# Side-chain swaps in a minibinder against a YbaB/EbfC family protein

The starting design is a 72-residue minibinder that sets its first helix and fourth strand against a YbaB/EbfC DNA-binding family protein from Mycolicibacterium thermoresistibile. All structures and binding outcomes described here come from computation, not experiment.

Target sequence: MTADRPVSGLPHLLGEARRFDAAMARARARLTILDDALDELGAVRGRAASPCGHAAAEVDHTGCLIGLTLTPAAARLDPGRVGDLIVETSTAAVQDLHRRRCRSVRELIAQLGVN

Starting binder sequence: MRIRFPADLSPRAQEVVRAAVRALQRQARRRGDDGDDDDDIDVDFETVPGLIIIRIKIYRKNGPFVVTVRID

Predicted starting complex, target first:
Amino acid sequence: MTADRPVSGLPHLLGEARRFDAAMARARARLTILDDALDELGAVRGRAASPCGHAAAEVDHTGCLIGLTLTPAAARLDPGRVGDLIVETSTAAVQDLHRRRCRSVRELIAQLGVN
Amino acid sequence: MRIRFPADLSPRAQEVVRAAVRALQRQARRRGDDGDDDDDIDVDFETVPGLIIIRIKIYRKNGPFVVTVRID
Repeated sequence: MTADRPVSGLPHLLGEARRFDAAMARARARLTILDDALDELGAVRGRAASPCGHAAAEVDHTGCLIGLTLTPAAARLDPGRVGDLIVETSTAAVQDLHRRRCRSVRELIAQLGVN
Repeated sequence: MRIRFPADLSPRAQEVVRAAVRALQRQARRRGDDGDDDDDIDVDFETVPGLIIIRIKIYRKNGPFVVTVRID
């Protein structure tokens, strides 16, 4: 038995236990932040409407088209023009996705205090 | 590639679906994804007052993918 570690160490041991519990709580909080951010990033969608107002597109987080709305006038266009309208509107939706994804990443960095 | 249309889908709506499928193929090539000329495609549709809803189901290697087209 060494006198260098006093048994008044019960308060010391309780303090160490409290510090460990606090460290675990902080770690759990950061994991929750990351888990929520991963869910948010997977749920991000991009949306755009064509300037003519005849098409609107929605893309998923990978940039794949998942929704398309056309007016009847757009649906009557020649097939090549309909295709170009779809590609142009989908591309704008991907640009919107990119902006939203960048915002989400920026918010995550702020939540974690990482710079 | 074969697109299976419902028998009662109008020829114009079929043209819209073909245009949408071609647009999807162009977007996949731009992304550098493998083009899926071999994909099976099933189409169904639903009409409600003032709206035609067309569902394009594309069967890919990693599971089905659905594009919803609304003609309003």

The binder's strand pairs with a strand of the target: Thr68, Arg70 and the following Asp72 form backbone hydrogen bonds with target Ile66, Leu68 and Leu70. Beside them, binder Phe65, Val67, Val69 and Ile71 cover a largely nonpolar surface running from target Cys64 to Ala75.

On the binder's helix, Val16, Ala19, Ala23 and Leu24 rest against target Ala75, Val82, Ile86 and Leu65, respectively. Binder Arg26, Gln27 and Arg31 hydrogen-bond to the target's backbone, and Arg26 also forms a salt bridge with target Asp84.

Every swap alters the binder. Each mutant is built on and compared with the working design, meaning the best one so far.

## 1. V66P and D72P

If V66P and D72P are made, binding to the target is likely to be far poorer. Binder Val66 only grazes target Ile66, while Asp72 bonds to the backbone of target Leu70. The mutant has no reliable placement on the target. Proline lacks an amide hydrogen and restricts the backbone, so either swap could disrupt the strand pairing.

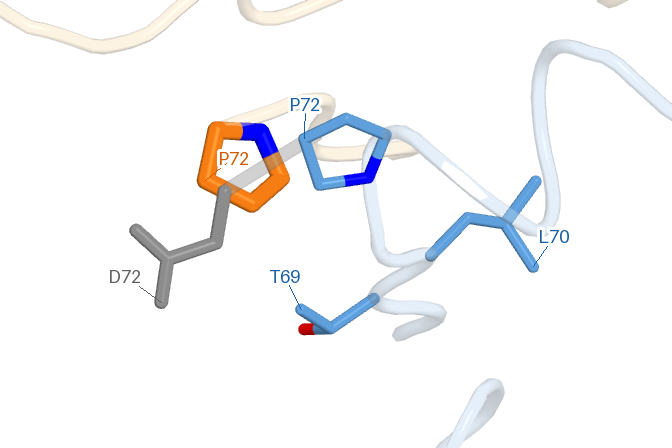
D72P near target Thr69, Leu70 and Pro72, with the old side chain in gray, the new one in orange and target residues in blue. Each close-up shows one of several predicted models, with close polar atoms joined by dashes; the discussion ignores those that don't recur across predictions.

## 2. R70K

Against the target, R70K makes for an essentially unchanged binder in the prediction. Like arginine, lysine at this strand position lies against target Thr69 and keeps the backbone bonds to target Leu68 and Leu70. Elsewhere, binder Gln27 loses its hydrogen bond to target Val87 at no evident cost. One long, positive side chain apparently substitutes for another, though with no gain the working design keeps Arg70.

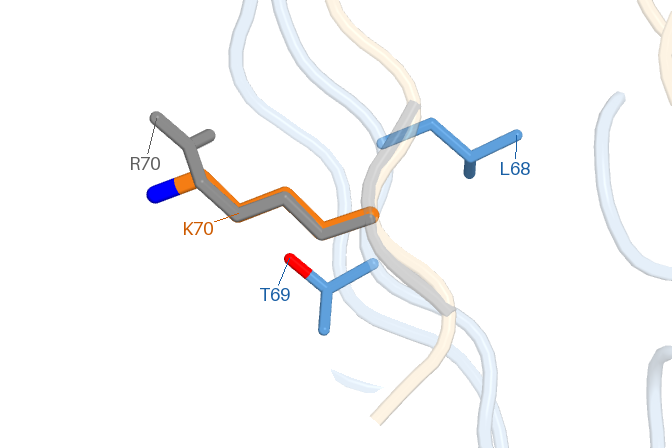
R70K beside target Leu68 and Thr69.

## 3. A23I and I71F

Against the target, the A23I/I71F mutant is predicted to perform far worse than the working design. Binder Ala23 on the helix meets target Ile86, and Ile71 on the strand meets target Ala75. With both enlarged, no dependable complex emerges. Crowding is a plausible cause, but it cannot be assigned to either swap.

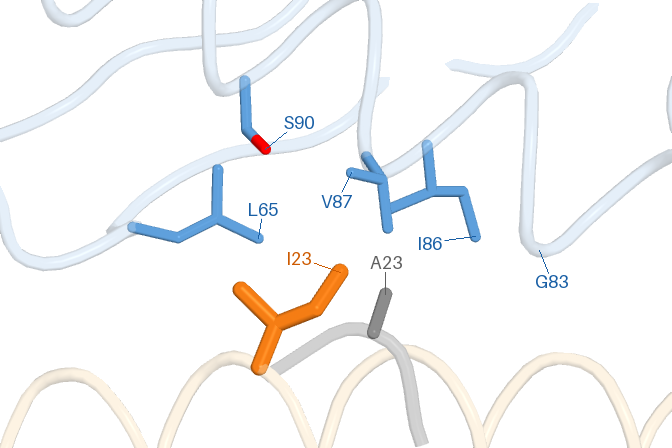
A23I among target Leu65, Ile86, Val87 and Ser90.

## 4. E15D and A19V

Together, E15D and A19V seem to diminish predicted affinity greatly. On the binder's helix, Glu15 brushes target Pro79 and Ala19 sits against target Val82. The mutant cannot be positioned with confidence. Valine may be too bulky here, and both new residues favor helices less than those they replace.

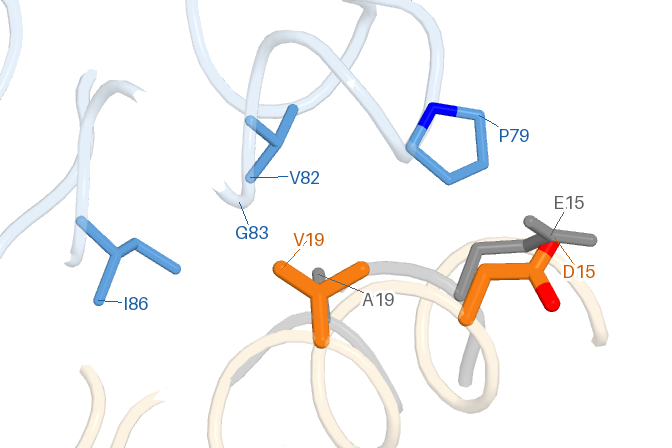
E15D and A19V near target Pro79, Val82 and Ile86.

## 5. V16I and F65L

If V16I and F65L are made, binding is likely to be better. Binder Ile16 keeps valine's contact with target Ala75 and adds one carbon. On the strand, Phe65 lay against target Cys64 and Ile66, whereas the smaller leucine only skims that patch. Binder Gln27 also loses its bond to target Val87.

A snugger fit at position 16 is conceivable, but the contacts show no clear source for the gain, and neither swap can claim it alone. Both enter the working design.

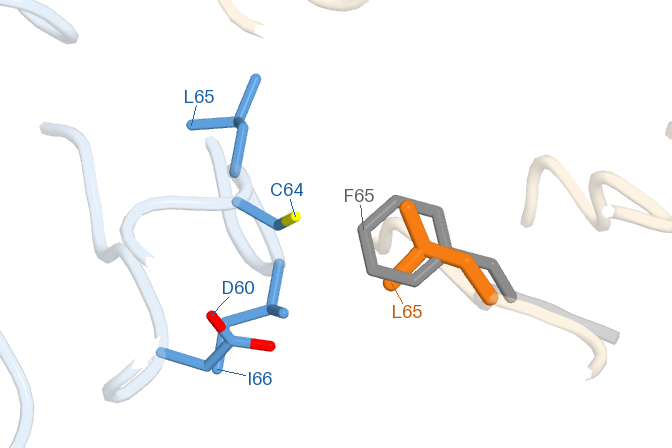
F65L beside target Cys64, Leu65 and Ile66.

## 6. L24Q and D44E

Against the target, L24Q with D44E makes for a better predicted binder. Leu24 on the binder's helix made a nonpolar contact with target Leu65, and glutamine instead hydrogen-bonds to that residue's backbone. Position 44, on the binder's second strand, has no lasting target contact before or after.

The gain comes despite binder Ala23 losing contact with target Ile86 and binder Gln27 losing a hydrogen bond to target Thr91. Satisfying a backbone polar group is a reasonable explanation, although an indirect effect of Glu44 cannot be excluded. Both swaps are carried forward.

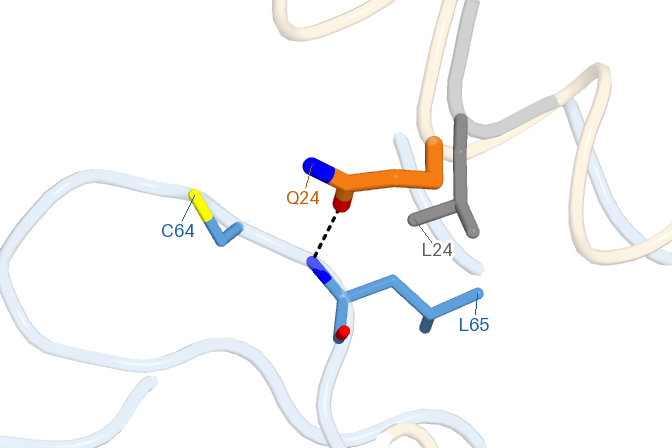
L24Q beside target Cys64 and Leu65.

## 7. R31D

Against the target, the R31D mutant is modelled as performing on par with the working design. Arg31 on the binder's helix leans on target Cys64, while the shorter aspartate just reaches target Thr62. Tolerance of a charge reversal suggests that this position contributes little. Arg31 is retained.

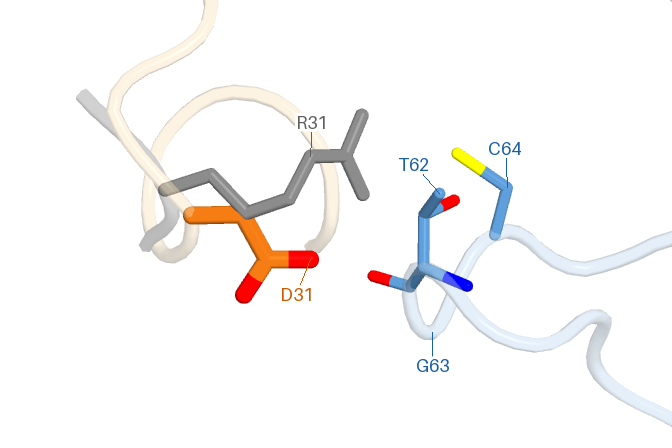
R31D near target Thr62, Gly63 and Cys64.

## 8. R31Q and V67E

R31Q combined with V67E seems to cut predicted affinity sharply. Binder Arg31 touched target Cys64 and Val67 nestled against target Leu65 and Ile66, but the mutant finds no convincing binding mode. Since position 31 accepts aspartate, suspicion falls on Glu67, which would put a charge against nonpolar side chains.

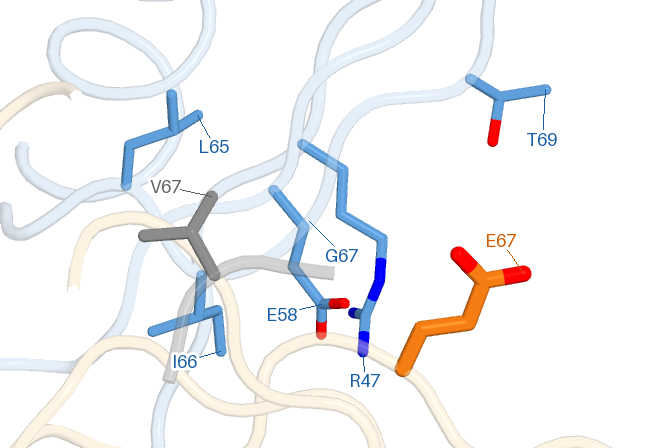
V67E, laid onto the earlier design's pose, near target Leu65, Ile66 and Gly67.

## 9. V67A and R70H

If V67A and R70H are made, binding is likely to be much poorer, and the complex is no longer reliably modelled. Alanine removes the branches with which binder Val67 met target Leu65 and Ile66. Histidine puts a shorter, mostly neutral ring where binder Arg70 lay along target Thr69. Either change to the strand could be responsible.

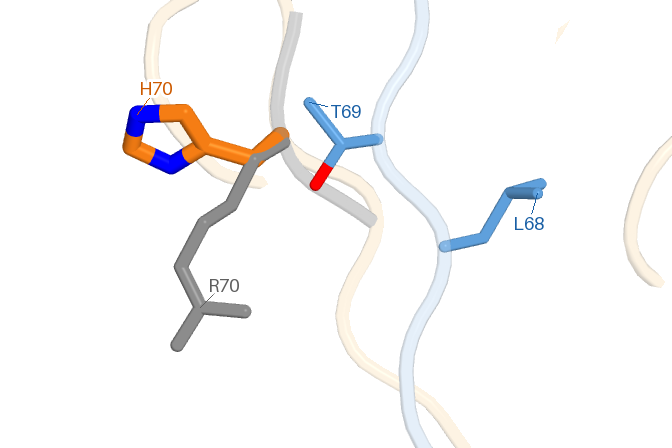
R70H beside target Leu68 and Thr69.

## 10. R70T

Against the target, R70T makes for a far worse predicted binder. Yet threonine keeps arginine's backbone bonds to target Leu68 and Leu70 and still touches target Thr69, so the contacts do not explain the loss. With lysine tolerated and the histidine-containing mutant faring badly, the inference is that binder position 70 needs length, positive charge or both.

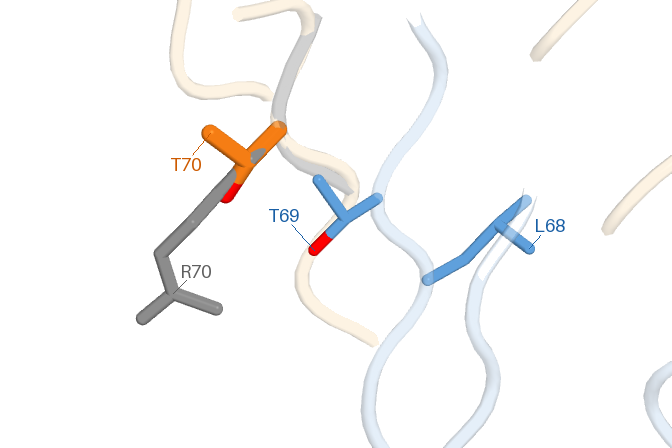
R70T next to target Leu68 and Thr69.

## 11. R30F

Against the target, the R30F mutant is expected to perform about as well as the working design. Arg30 on the binder's helix has only a glancing contact with target Thr91, and phenylalanine makes no consistent one. Binder Gln27 gains a hydrogen bond to the backbone of target Ser90, without evident benefit. Position 30 appears peripheral, and the swap is not kept.

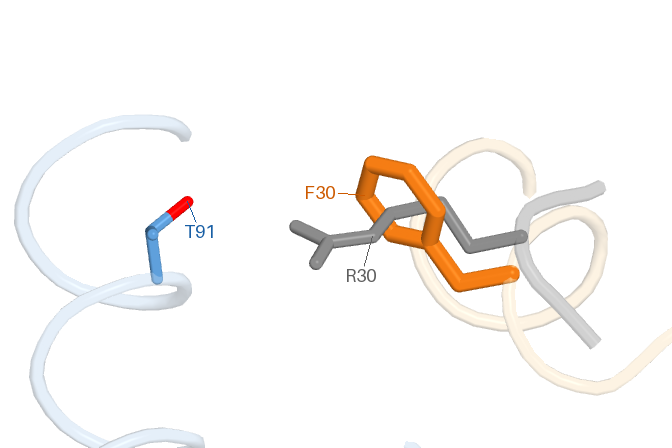
R30F near target Thr91.

## 12. Q27E and T68K

Q27E with T68K seems to diminish predicted affinity. Gln27 on the binder's helix lightly touches target Gly63, Ser90 and Val94, and glutamate settles more firmly against Val94. Binder Lys68 preserves the backbone bonds to target Ile66 and Leu68. The cost may come from placing a charge beside a nonpolar residue, or from losing threonine's preference for strands.

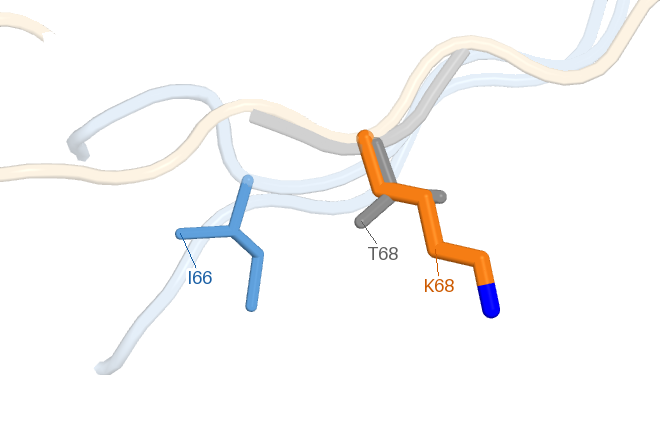
T68K beside target Ile66.

## 13. I16M

If I16M is made, binding is likely to be far poorer. Ile16 on the binder's helix rests against target Ala75, and methionine keeps that contact while also reaching target Leu70. The added contact evidently does not mean a better fit. This site may prefer the compact, branched shape of valine or isoleucine to a long, flexible chain.

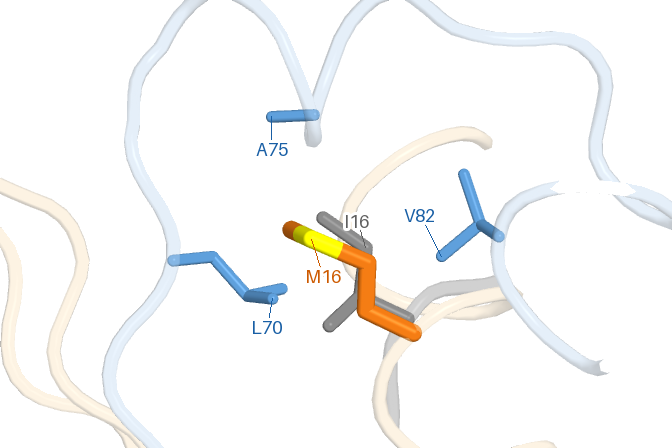
I16M among target Leu70, Ala75 and Val82.

## 14. A20W and Q27L

Against the target, A20W with Q27L makes for a much worse binder in the model. Binder Ala20 lies just within reach of target Leu65, Leu68 and Ile86, and tryptophan presses against Leu65. Binder Leu27 trades glutamine's light contacts for a firmer one with target Ser90.

Binder Ala19, Ala23 and Arg26 also regain their contacts with target Val82, Ile86 and Asp84. These gains leave the result unexplained, though the large ring may be forcing the helix into a less favorable position.

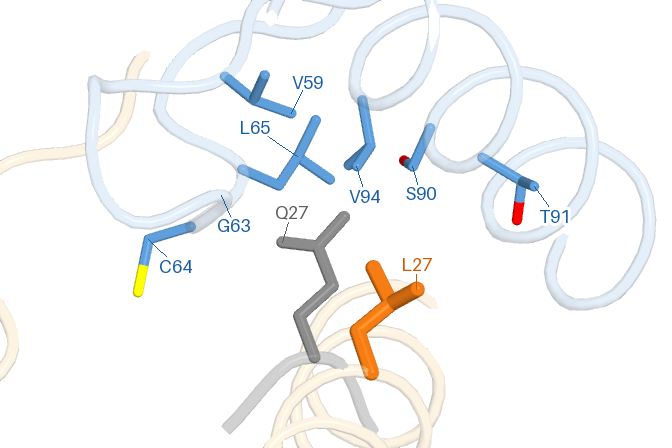
Q27L among target Gly63, Ser90, Thr91 and Val94.

## 15. R12L and R31H

Against the target, the R12L/R31H mutant is predicted to perform far worse than the working design. Arg12 on the binder's helix lies along target Arg76 and hydrogen-bonds to the backbone of target Leu77. Leucine cannot form that bond, and touches target Ala75 and Pro79 instead. Binder His31 gives up arginine's contact with target Cys64.

New contacts from binder Ala19 to target Ile86, and from binder Gln27 to target Gly63 and Val94, do not compensate. Given the earlier tolerance at position 31, losing Arg12 is the likelier cause.

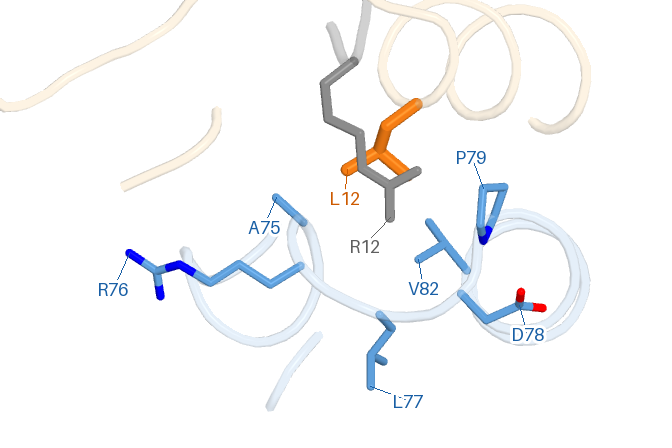
R12L near target Ala75, Arg76, Leu77 and Pro79.

## 16. I16A

I16A seems to diminish predicted affinity severely. Binder Ile16 supplied a nonpolar contact with target Ala75, and with alanine there the binder has no trustworthy placement. Alanine probably leaves a gap. Together with the methionine result, this suggests that position 16 needs both sufficient size and a suitable shape.

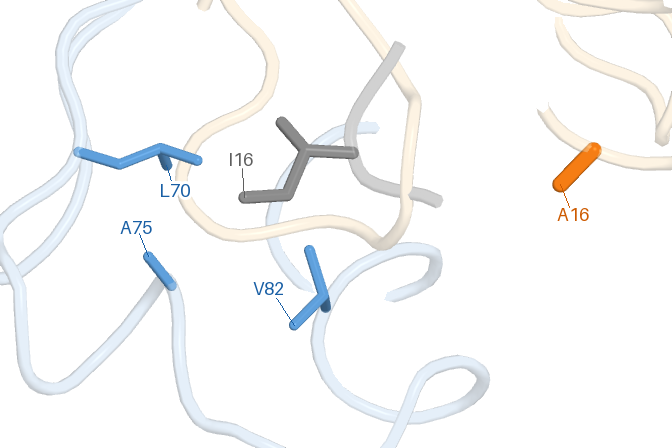
I16A, laid onto the earlier design's pose, near target Leu70, Ala75 and Val82.

## 17. D72Q

If D72Q is made, binding is likely to be better. At the binder's C-terminus, glutamine keeps aspartate's backbone bond to target Leu70 and adds a contact with target Thr69. The longer, neutral side chain presumably lies more readily against the target's strand, and removing a negative charge may also help. The swap joins the working design.

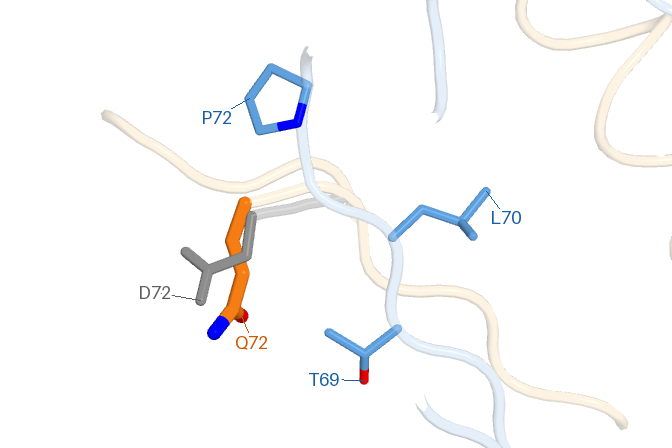
D72Q beside target Thr69, Leu70 and Pro72.

## 18. Q24T and I71F

Against the target, Q24T with I71F makes for a far worse predicted binder. Binder Gln24 by now rests against target Leu65, and Ile71 against target Ala75, but the mutant yields no credible arrangement. Threonine may be too short to replace glutamine. Both mutants containing Phe71 fare badly, which casts suspicion on the ring without isolating it.

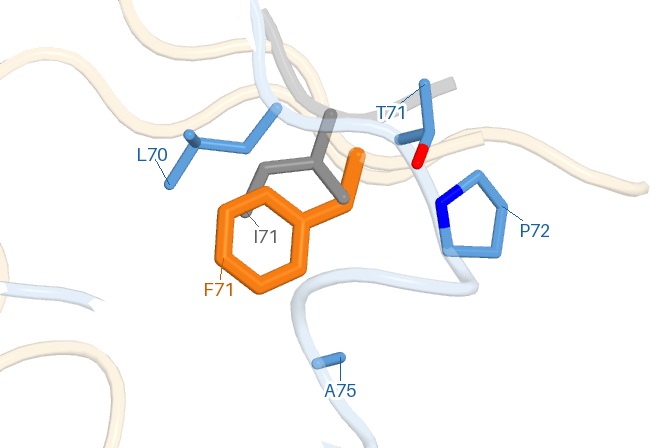
I71F near target Leu70, Thr71, Pro72 and Ala75.

## 19. V66P

Against the target, the V66P mutant is computed to perform far worse than the working design. Although binder Val66 makes only slight contact with target Ile66, proline here is enough to leave the binding mode unresolved. The damage is probably to the shape and hydrogen bonding of the binder's strand. It could also account for the first mutant's result, leaving the effect of D72P unknown.

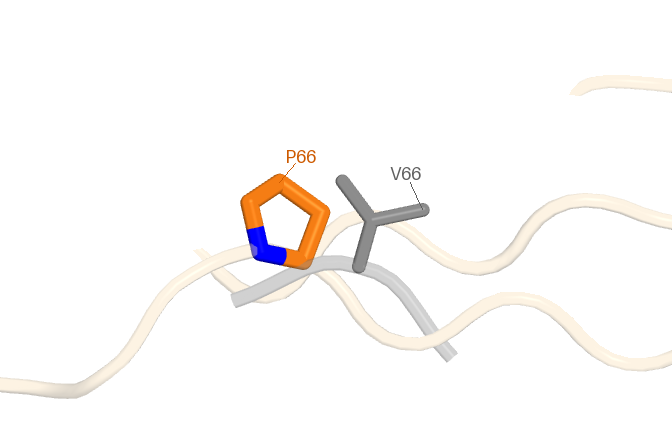
V66P, with no target residue close enough to be drawn.

## The final design

The best design carries V16I, L24Q, D44E, F65L and D72Q. It is predicted to bind far better than the starting design, and its interface is modelled with confidence.

Final binder sequence: MRIRFPADLSPRAQEIVRAAVRAQQRQARRRGDDGDDDDDIDVEFETVPGLIIIRIKIYRKNGPLVVTVRIQ

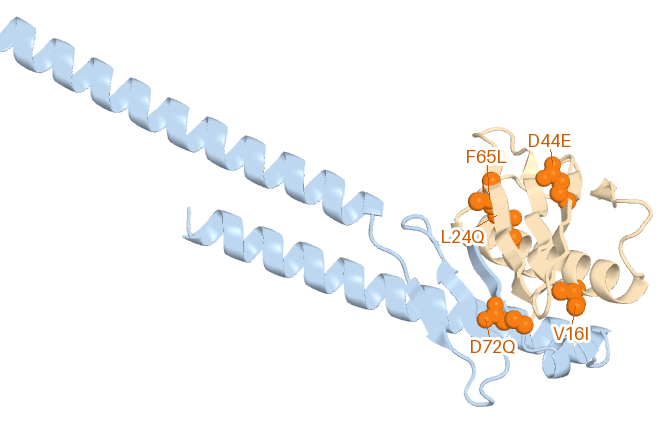
The whole final complex, with the target in pale blue, the binder in pale orange and side chains that differ from the start as orange spheres.

## What the target asks of a binder

The predictions favor an unbroken binder strand whose positions 68, 70 and 72 pair with the backbone of target Ile66, Leu68 and Leu70. Binder position 70 does best with arginine or lysine, and position 72 prefers glutamine to aspartate, both lying against target Thr69. Binder Val67, Val69 and Ile71 provide branched, nonpolar side chains for target Leu65, Ile66, Leu68 and Ala75, with binder Leu65 meeting target Cys64.

On the binder's helix, the predictions favor isoleucine or valine at position 16, facing target Ala75. On the less direct evidence of paired swaps, they also favor Arg12 reaching the backbone of target Leu77, Gln24 beside target Leu65, and small residues at 19, 20 and 23. Binder positions 30 and 31 appear more permissive.

The clearest things to avoid in the binder are proline at 66, threonine at 70, and alanine or methionine at 16. Charge or lost bulk at 67 and an aromatic ring at 71 are also suspect. Additional contacts are a poor guide in themselves: the modelled interface favors side chains that fit closely while leaving the strand pairing intact.